# Fitting an antibody to an OmpR/PhoB-type domain-containing protein

The surface that this antibody Fv covered on its target, an OmpR/PhoB-type domain-containing protein, was built from helices and loops. It offered acidic side chains, exposed backbone and hydrophobic patches.

Target sequence: MKKSITPAPVFLKFTGYMIQDFEMFESLDGVLLLGLYHLTKKERNELNTFLASLLRSDISDRLIGDLWNTSNAEFGAEGKGIRWLLNRTVELIEGDDGTDGYYLRRS

Starting antibody: VH: QVQLEQSGAEVKKPGSSVKVSCKASGPTSSKITLSWVRQAPGQGLEWMGRIMVNNGNTNYAQKFQGRVTFTADKSTATSYMELRSLKSEDTAVYYCARRDSSISGSSSDVWGLGTTVTVSS VL: DIVMTQSPLSLPVIPGEPASISCRSSQSLQVILGNVLFDWYLQKPGQSPQLLIYLVSKRFSGVPDRFSGSGSGTDFTLTISRVEAEDVGVYYCLQKTLESYLTFGGGTKLEIK

This is the structural model for those sequences.
């Protein structure tokens, strides 16, 4: 029997900011922070709970890839790349790096 | 190399509907965002909206909101655009287009050859 | 709604000479860490459109370096340093919002004198 992961609603909201032009950022941290900044503190906590629980499990790269492929993200990667992104997202939430809406300023 | 194959030309009467198909062939992609763009004779490109094929999420340009529906069938790799309540000004070539982006790979930008829809009384 | 206005509408050129195409938005476009979601497309006669430039100034894969893009705010420019016969067609600018709403410019027809 194939397993599948039901995404939390906040994960769908977060991935809506994973835009296909992500290379405009110096690193993928930039696009992750774009998404995190559009979340409330409560939503960031909900996202962290979902991701941390998922990543602690023995979830395969294939299932992580499937989760991402059904999300609102506009770019893709192999499951290892997605695992890295999700771990980095958790690190950014838990690290409280102080970044705020700077990258959304209009020209 | 991905290719987008569109359905054949259509001649329609005012007030009817048209449904144009767009089938992807070639290497599979992990994420698919498909835009629909039309071009009336002698005119420029007009974005109609987009669909995220993997989850069915749609954005429609305001001009078409309420008149257009995008759908997708992942099992056949085919997407559809239905435009209702046709008028003569809907006469155009209708394109499907997608741009694939990957963290670890190259990006692509692929357009169908277009489907001519003629609305005449 | 954002309106993208291109000029000129028609641009006759002599092969080997430079060409410049302007695109103006009705309002300042979103800036994301100093970047704007703004593209240039070319539609050659009888063909589907093809991407030339994305993120204002980045050449898409396979696009010759004679094509360059620049601009900010409301004013954007596509420059061809030395026009070749194969560059004939209609050029469109395109903007994209974070919500994935797109708007094309009206087009600029480049043609040989």
């Amino acid at each position: 029997m194939k397993k599948s992961i039901t995404p939390a609603p906040v994960f769908l909201k977060f991935t809506g900011y994973m835009i296909q032009d992500f290379e405009m950022f110096e690193s993928l941290d930039g696009v992750l922070l774009l998404g995190l900044y559009h979340l409330t503190k409560k939503e960031r906590n909900e996202l962290n709970t979902f991701l941390a629980s998922l990543l602690r499990s023995d979830i395969s790269d294939r299932l992580i890839g499937d989760l991402w492929n059904t999300s609102n993200a506009e770019f893709g990667a192999e499951g290892k790349g997605i695992r890295w992104l999700l771990n980095r997202t958790v690190e950014l939430i838990e690290g409280d790096d102080g970044t705020d809406g700077y990258y959304l300023r209009r020209s | 190399q991905v290719q987008l194959e569109q359905s054949g030309a259509e001649v329609k009467k005012p007030g009817s509907s048209v449904k144009v198909s767009c089938k992807a062939s070639g290497p599979t992609s992990s994420k698919i965002t498909l835009s629909w763009v039309r071009q009336a004779p002698g005119q420029g490109l007009e974005w109609m909206g987009r669909i995220m094929v993997n989850n069915g999420n749609t954005n429609y340009a305001q001009k078409f909101q309420g008149r257009v529906t995008f759908t997708a069938d992942k099992s056949t790799a085919t997407s559809y655009m239905e435009l209702r309540s046709l008028k003569s000004e809907d006469t155009a070539v209708y394109y499907c287009a997608r741009r694939d982006s990957s963290i670890s790979g190259s990006s692509s930008d692929v357009w169908g050859l277009g489907t001519t829809v003629t609305v005449s009384s | 709604d954002i309106v993208m206005t291109q000029s000129p509408l028609s641009l006759p050129v002599i092969p080997g000479e430079p060409a410049s195409i302007s695109c103006r938005s009705s309002q300042s476009l979103q800036v994301i860490l100093g970047n704007v979601l703004f593209d240039w497309y070319l539609q050659k006669p009888g063909q589907s459109p093809q991407l030339l430039i994305y993120l204002v100034s980045k050449r898409f894969s396979g696009v010759p370096d004679r094509f360059s893009g620049s601009g900010s705010g409301t004013d954007f420019t596509l420059t061809i340093s030395r026009v070749e016969a194969e560059d004939v067609g209609v050029y469109y600018c395109l903007q994209k919002t974070l919500e994935s709403y797109l708007t094309f410019g009206g087009g600029t027809k480049l043609e040989i004198k």

Numbering runs sequentially along each chain, without an antibody numbering scheme. All structures and outcomes here were predicted by a model, and none was measured.

Initially, the heavy-chain loops followed the target from Asn69 to Ala77, the light chain covered target Glu23, Met24 and Phe25, and both chains met at target Asp21. Each mutant was compared with the parent sequence, meaning the best design so far, and only improvements were carried forward.

## Heavy-chain Asn55Tyr with light-chain Asn35Ile and Lys58Ser

Carrying these changes, the antibody was predicted to bind far worse than the parent sequence. Heavy-chain Asn55 had hydrogen-bonded to target Asn72 and the Ser71 backbone, while light-chain Asn35 lay against target Met24 and light-chain Lys58 grazed target Glu23. Tyrosine may have been too bulky for that polar site, but the mutant could not be placed reliably.

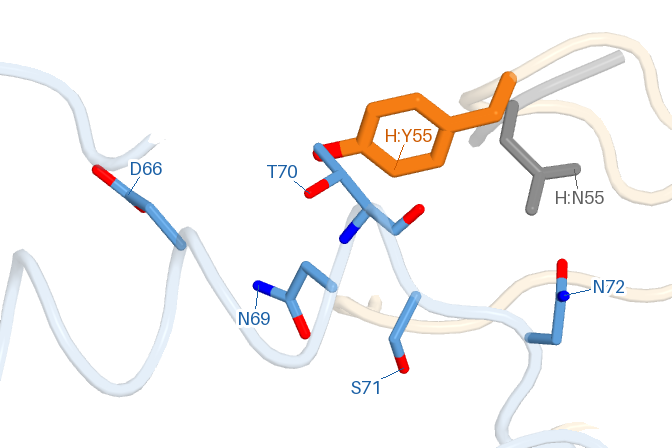
Heavy-chain Asn55Tyr is overlaid on the earlier pose near target Thr70, Ser71 and Asn72, with the old side chain gray, the new orange and the target blue. Each close-up shows one of several predicted models, with close polar atoms joined by dashes; the text goes by what most predictions agree on, which may be fewer bonds.

## Heavy-chain Arg99Asn with light-chain Leu29Tyr and Leu37Phe

For predicted binding, this combination was very harmful. Heavy-chain Arg99 had touched target Gln20 and formed a salt bridge with Asp21, which neutral asparagine cannot do. Light-chain Leu37 had rested on target Asp21 and Met24, whereas light-chain Leu29 made no lasting contact. Without a dependable structure, lost charge and aromatic crowding both remained plausible causes.

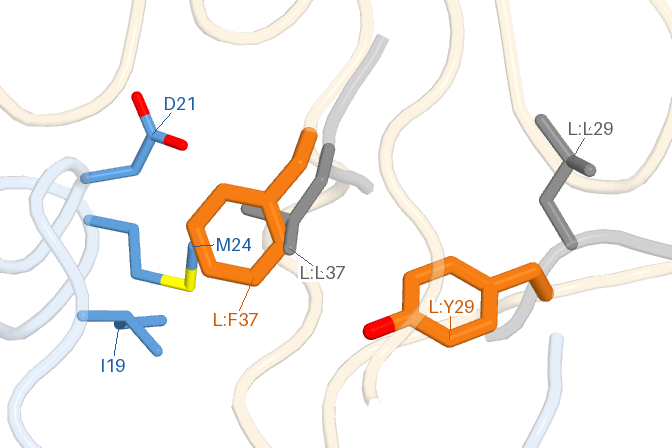
Light-chain Leu37Phe and Leu29Tyr are overlaid on the earlier pose, with target Ile19, Asp21 and Met24.

## Heavy-chain Thr33His and Arg99Tyr with light-chain Lys58Tyr

Per the model, these changes probably lowered affinity sharply. Heavy-chain Thr33 and light-chain Lys58 had only brushed target Glu74 and Glu23, respectively. Losing the arginine was therefore a natural suspect, although no trustworthy complex emerged to support that.

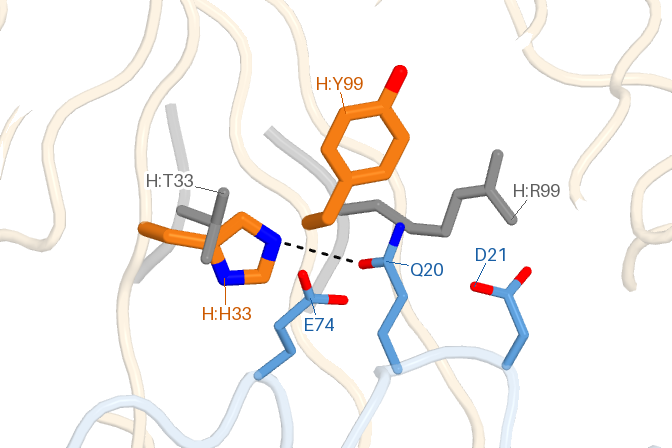
Heavy-chain Arg99Tyr and Thr33His appear with target Gln20, Asp21 and Glu74.

## Light-chain Leu102Tyr

With Leu102Tyr, engagement was expected to be preserved. Neither side chain at this CDR-L3 position held onto the target. Elsewhere, heavy-chain Arg50 gained a salt bridge to target Glu74, without evident benefit.

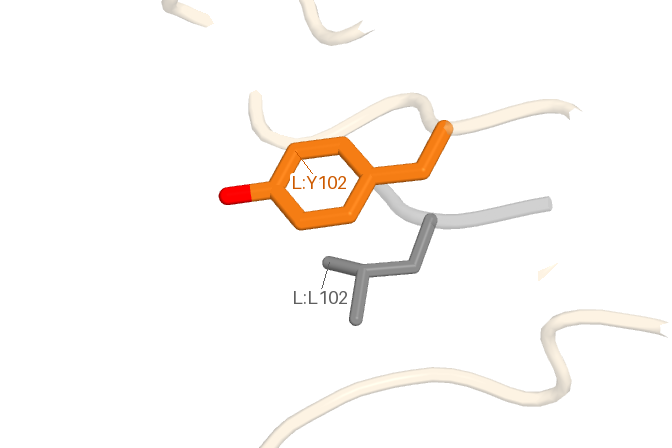
Light-chain Leu102Tyr has no target residue near enough to be drawn.

## Heavy-chain Asn54Tyr with light-chain Lys96Gln and Leu98Ala

This form performed far worse than the parent sequence in the prediction. Heavy-chain Asn54 had hydrogen-bonded to the target's Asn69 backbone. In the light chain, Lys96 had paired with target Asp21 and Glu74, and Leu98 had leaned on target Ile19. Added bulk, lost charge or lost packing could each have mattered, and the mutant's binding mode was unresolved.

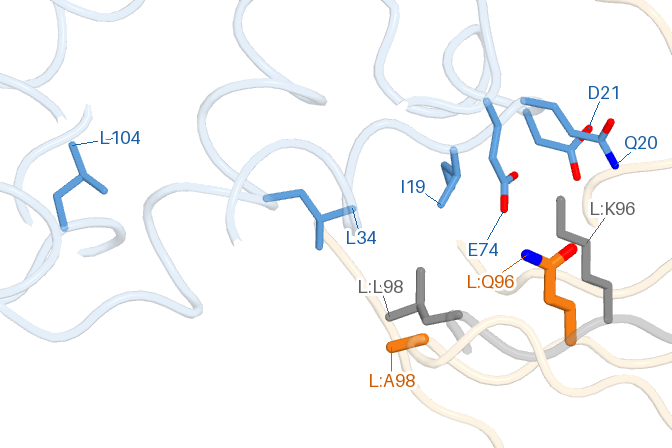
Light-chain Leu98Ala and Lys96Gln appear with target Ile19, Asp21 and Glu74.

## Light-chain Lys96Arg

Modelled binding after Lys96Arg was, tentatively, unchanged. Arginine kept the salt bridge to target Asp21 but not to Glu74, and some light-chain packing on target Glu23 and Met24 disappeared. Retaining a positive charge may have sufficed.

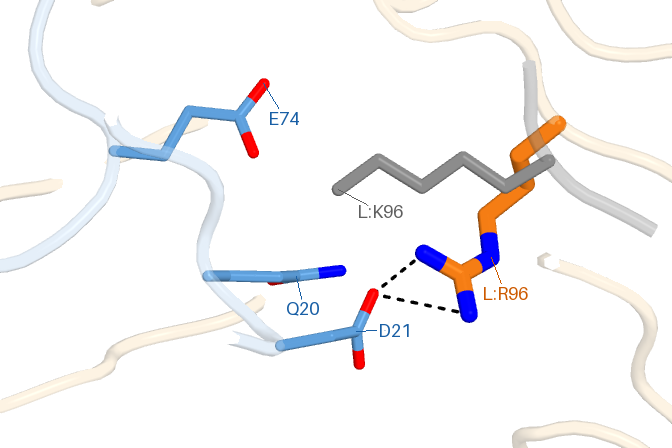
Light-chain Lys96Arg is shown with target Gln20, Asp21 and Glu74.

## Heavy-chain Ser30Tyr and Arg99Ser with light-chain Lys96Met

Carrying these changes, the antibody was impaired in computed binding. Heavy-chain Ser30 had only skimmed the target, but the other changes removed the positive partners of target Asp21. Leaving that acid unpaired was a plausible cause, though the mutant's placement was uncertain.

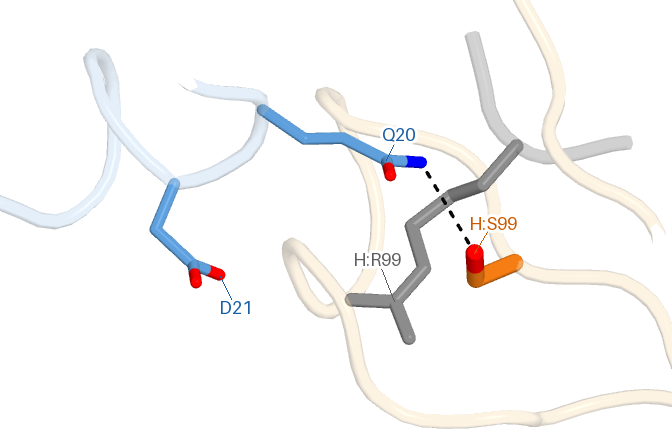
Heavy-chain Arg99Ser is shown with target Gln20 and Asp21.

## Light-chain Leu33Arg

For predicted binding, Leu33Arg was beneficial. In CDR-L1, leucine had lain against target Phe25, Tyr102 and Tyr103. Arginine touched target Phe25 and Leu33 and hydrogen-bonded to the target backbone at Gly30 and Tyr103. Its long stem apparently supplied packing while its tip reached backbone oxygens. This mutant became the parent sequence.

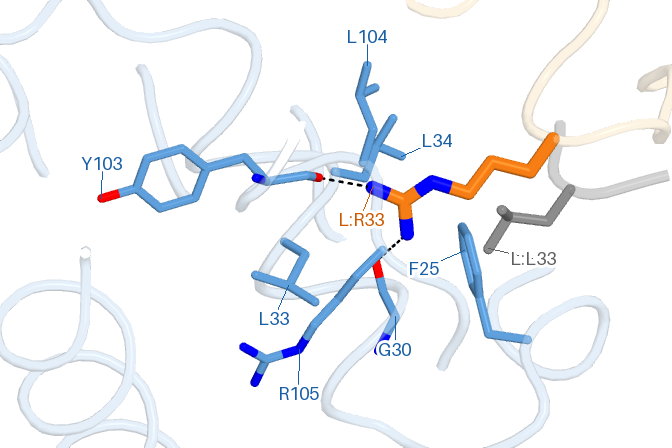
Light-chain Leu33Arg appears with target Phe25, Gly30, Leu33 and Tyr103.

## Heavy-chain Thr33Ile

Per the model, Thr33Ile probably boosted affinity. Threonine had made no persistent contact from this CDR-H1 position, whereas the larger isoleucine settled against target Glu74, presumably along its carbon stem. That seemed to outweigh losses elsewhere, including the hydrogen bonds from heavy-chain Asn55 to target Asn72 and light-chain Arg33 to target Gly30. The change was kept.

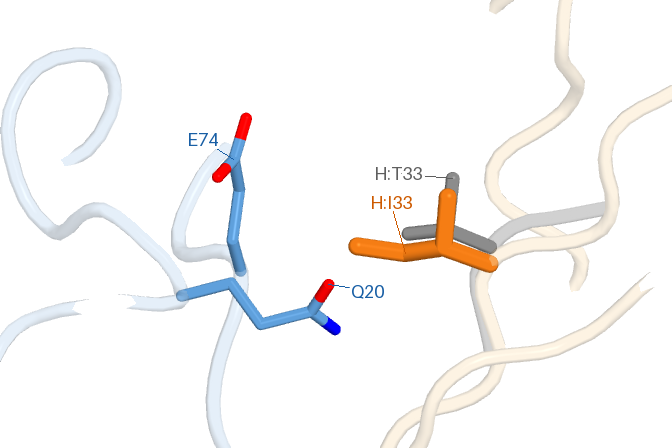
Heavy-chain Thr33Ile is shown with target Gln20 and Glu74.

## Light-chain Ser28Thr

With Ser28Thr, modelled engagement was likely preserved. Neither residue made steady contact from this CDR-L1 position, so the extra methyl group probably had nothing to meet.

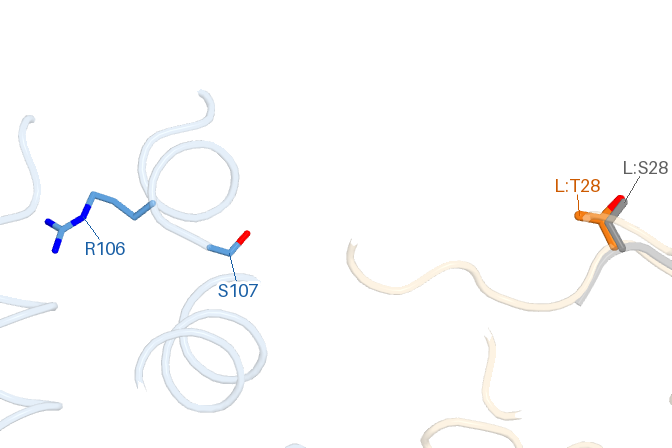
Light-chain Ser28Thr appears with target Arg106 and Ser107.

## Light-chain Lys58Arg

The Lys58Arg form was predicted to perform on a par with the parent sequence. Lysine had grazed target Glu23, while arginine hydrogen-bonded to its backbone. Heavy-chain Arg50 also paired with target Glu74, but heavy-chain Ser101 stopped packing against target Gln20, possibly offsetting the gains.

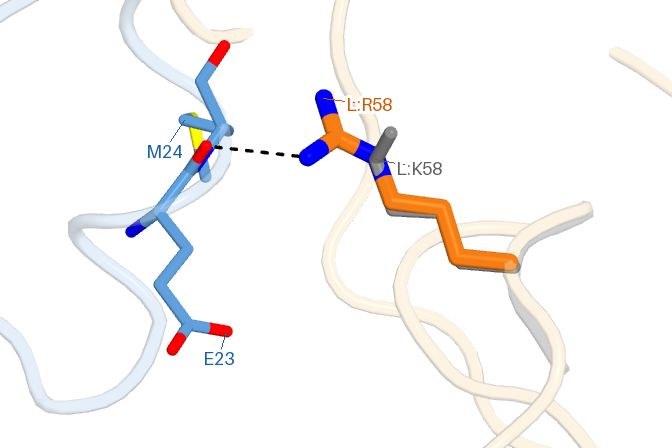
Light-chain Lys58Arg is shown with target Glu23 and Met24.

## Light-chain Ser28Leu

Computed binding after Ser28Leu appeared unchanged. Even the longer leucine found no lasting contact. Elsewhere, heavy-chain Ile103 lost touch with target Leu85 at no clear cost.

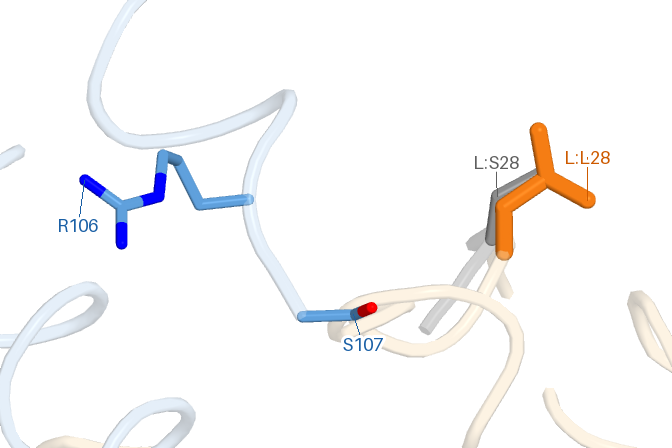
Light-chain Ser28Leu appears with target Arg106 and Ser107.

## Heavy-chain Ile33Ser and Ile103Leu with light-chain Val31Asp

Carrying these changes, the antibody was predicted to bind less well than the parent sequence. Serine gave up the packing on target Glu74. In CDR-H3, leucine still occupied the target's hydrophobic pocket of Phe22, Leu28, Phe75, Ala77 and Leu85, but missed Gly81. Light-chain position 31 had no stable contact before or after, and neighbouring contacts shifted both ways. Losing heavy-chain Ile33 was a plausible cause, given its earlier benefit, but was not isolated here.

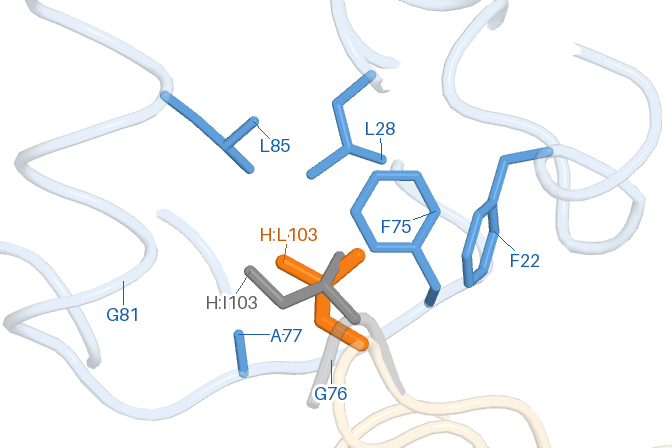
Heavy-chain Ile103Leu is shown among target Phe22, Leu28, Phe75, Gly81 and Leu85.

## Heavy-chain Ser30Thr

For predicted binding, Ser30Thr was inconsequential. In this parent sequence, serine hydrogen-bonded to the target's Ala77 backbone, whereas threonine merely brushed that region. A salt bridge from heavy-chain Arg50 to target Glu74 appeared, with no net gain.

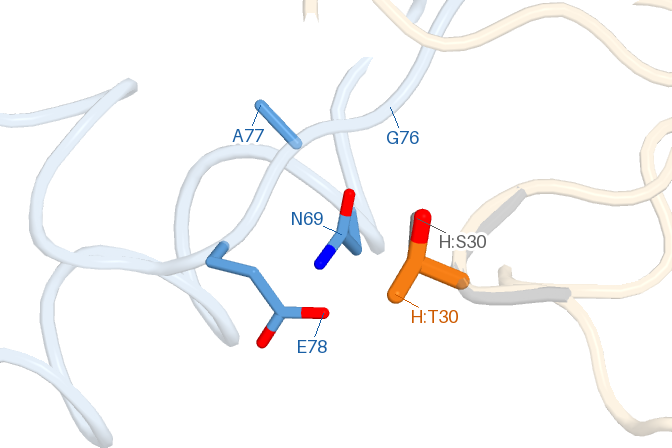
Heavy-chain Ser30Thr appears with target Asn69, Gly76 and Ala77.

## Heavy-chain Met52Ile with light-chain Leu29Met and Leu37Ile

Per the model, these changes probably raised affinity, and all entered the parent sequence. Their direct contacts did not explain why: heavy-chain position 52 still met target Asn72, light-chain 37 still met target Asp21 and Met24, and light-chain 29 stayed unengaged.

Elsewhere, heavy-chain Asn55 regained its hydrogen bond to target Asn72, and light-chain Val31 reached target Met24 and Leu34. Heavy-chain Arg99 lost its salt bridge, while light-chain Ile32 and Arg33 left target Met24 and Phe25, respectively. Reshaping these hydrophobic side chains may have let the loops settle better.

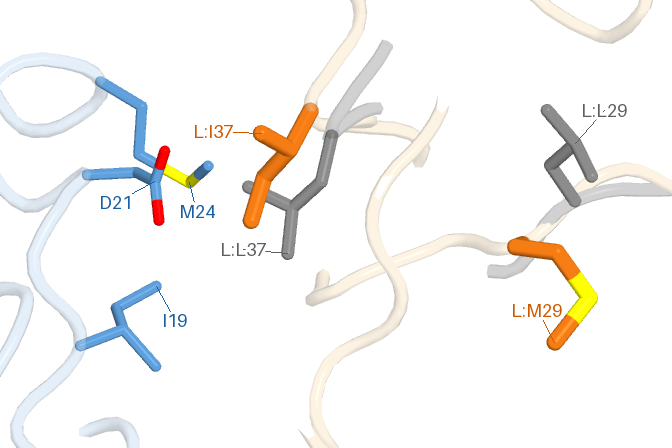
Light-chain Leu37Ile and Leu29Met are shown with target Ile19, Asp21 and Met24.

## Heavy-chain Ser30Gly

With Ser30Gly, engagement was expected to hold steady. Serine had by now only skimmed target Asn69, Gly76 and Ala77, and glycine skimmed Asn69 alone. Heavy-chain Lys31 gained a hydrogen bond to the target's Trp68 backbone as heavy-chain Asn54 lost its bond to target Asn69, apparently an even trade.

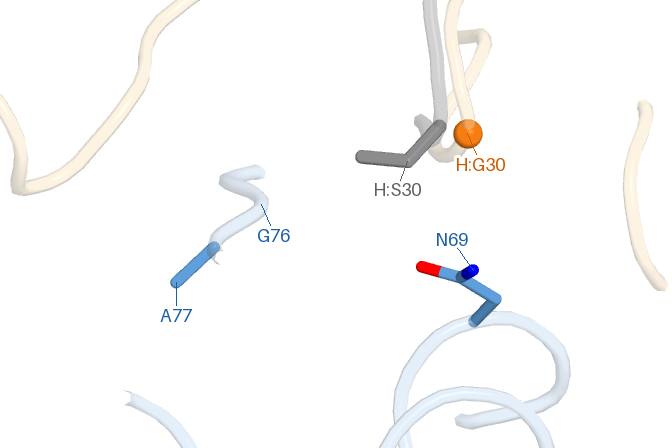
Heavy-chain Ser30Gly appears with target Asn69, Gly76 and Ala77.

## Heavy-chain Asn57Thr

The Asn57Thr form matched the parent sequence in predicted binding. Threonine turned a glancing CDR-H2 contact with target Asn72 into a hydrogen bond. Heavy-chain Arg50 paired with target Glu74, while light-chain Lys58 stopped resting on target Glu23. New polar contacts must displace water, which may explain the lack of gain.

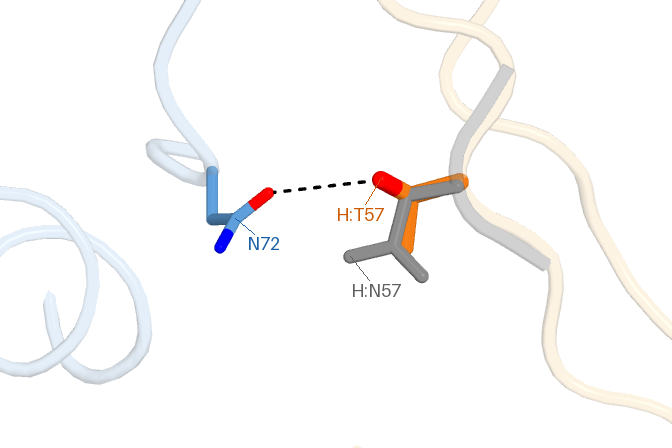
Heavy-chain Asn57Thr is shown with target Asn72.

## The resulting antibody

The best design combined heavy-chain Thr33Ile and Met52Ile with light-chain Leu29Met, Leu33Arg and Leu37Ile. It was predicted to bind far better than the starting antibody, through a confidently modelled interface.

Final antibody: VH: QVQLEQSGAEVKKPGSSVKVSCKASGPTSSKIILSWVRQAPGQGLEWMGRIIVNNGNTNYAQKFQGRVTFTADKSTATSYMELRSLKSEDTAVYYCARRDSSISGSSSDVWGLGTTVTVSS VL: DIVMTQSPLSLPVIPGEPASISCRSSQSMQVIRGNVIFDWYLQKPGQSPQLLIYLVSKRFSGVPDRFSGSGSGTDFTLTISRVEAEDVGVYYCLQKTLESYLTFGGGTKLEIK

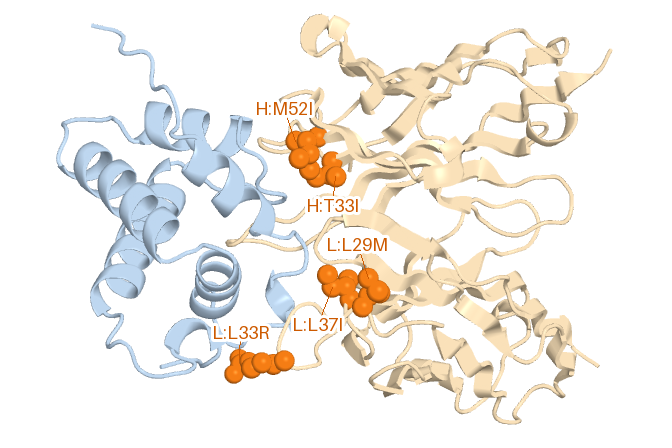
The final complex shows the target in pale blue, the antibody in pale orange and the changed side chains as orange spheres.

## What this target wants from a binder

The predictions favored isoleucine at heavy-chain 33, against target Glu74, and arginine at light-chain 33, within hydrogen-bonding reach of the target backbone. Each helped alone, whereas the isoleucines at heavy-chain 52 and light-chain 37 were tested only as part of a group.

The favored interface also placed heavy-chain Ile103 in the pocket around target Phe75, and hydrophobic light-chain Val31 and Ile32 over target Met24, Phe25 and Leu34. Heavy-chain Lys31, Asn54 and Asn55 supplied hydrogen bonds to the target backbone between Asn69 and Ala73. Facing target Asp21, light-chain 96 accepted either lysine or arginine.

The predictions disfavored every combination that neutralized light-chain Lys96 or heavy-chain Arg99, although the final design managed without the latter's salt bridge. Combinations putting aromatic rings at heavy-chain 54 or 55 or light-chain 37 also fared badly, with individual blame unresolved. Single changes at the periphery offered little, even when they added a hydrogen bond or salt bridge.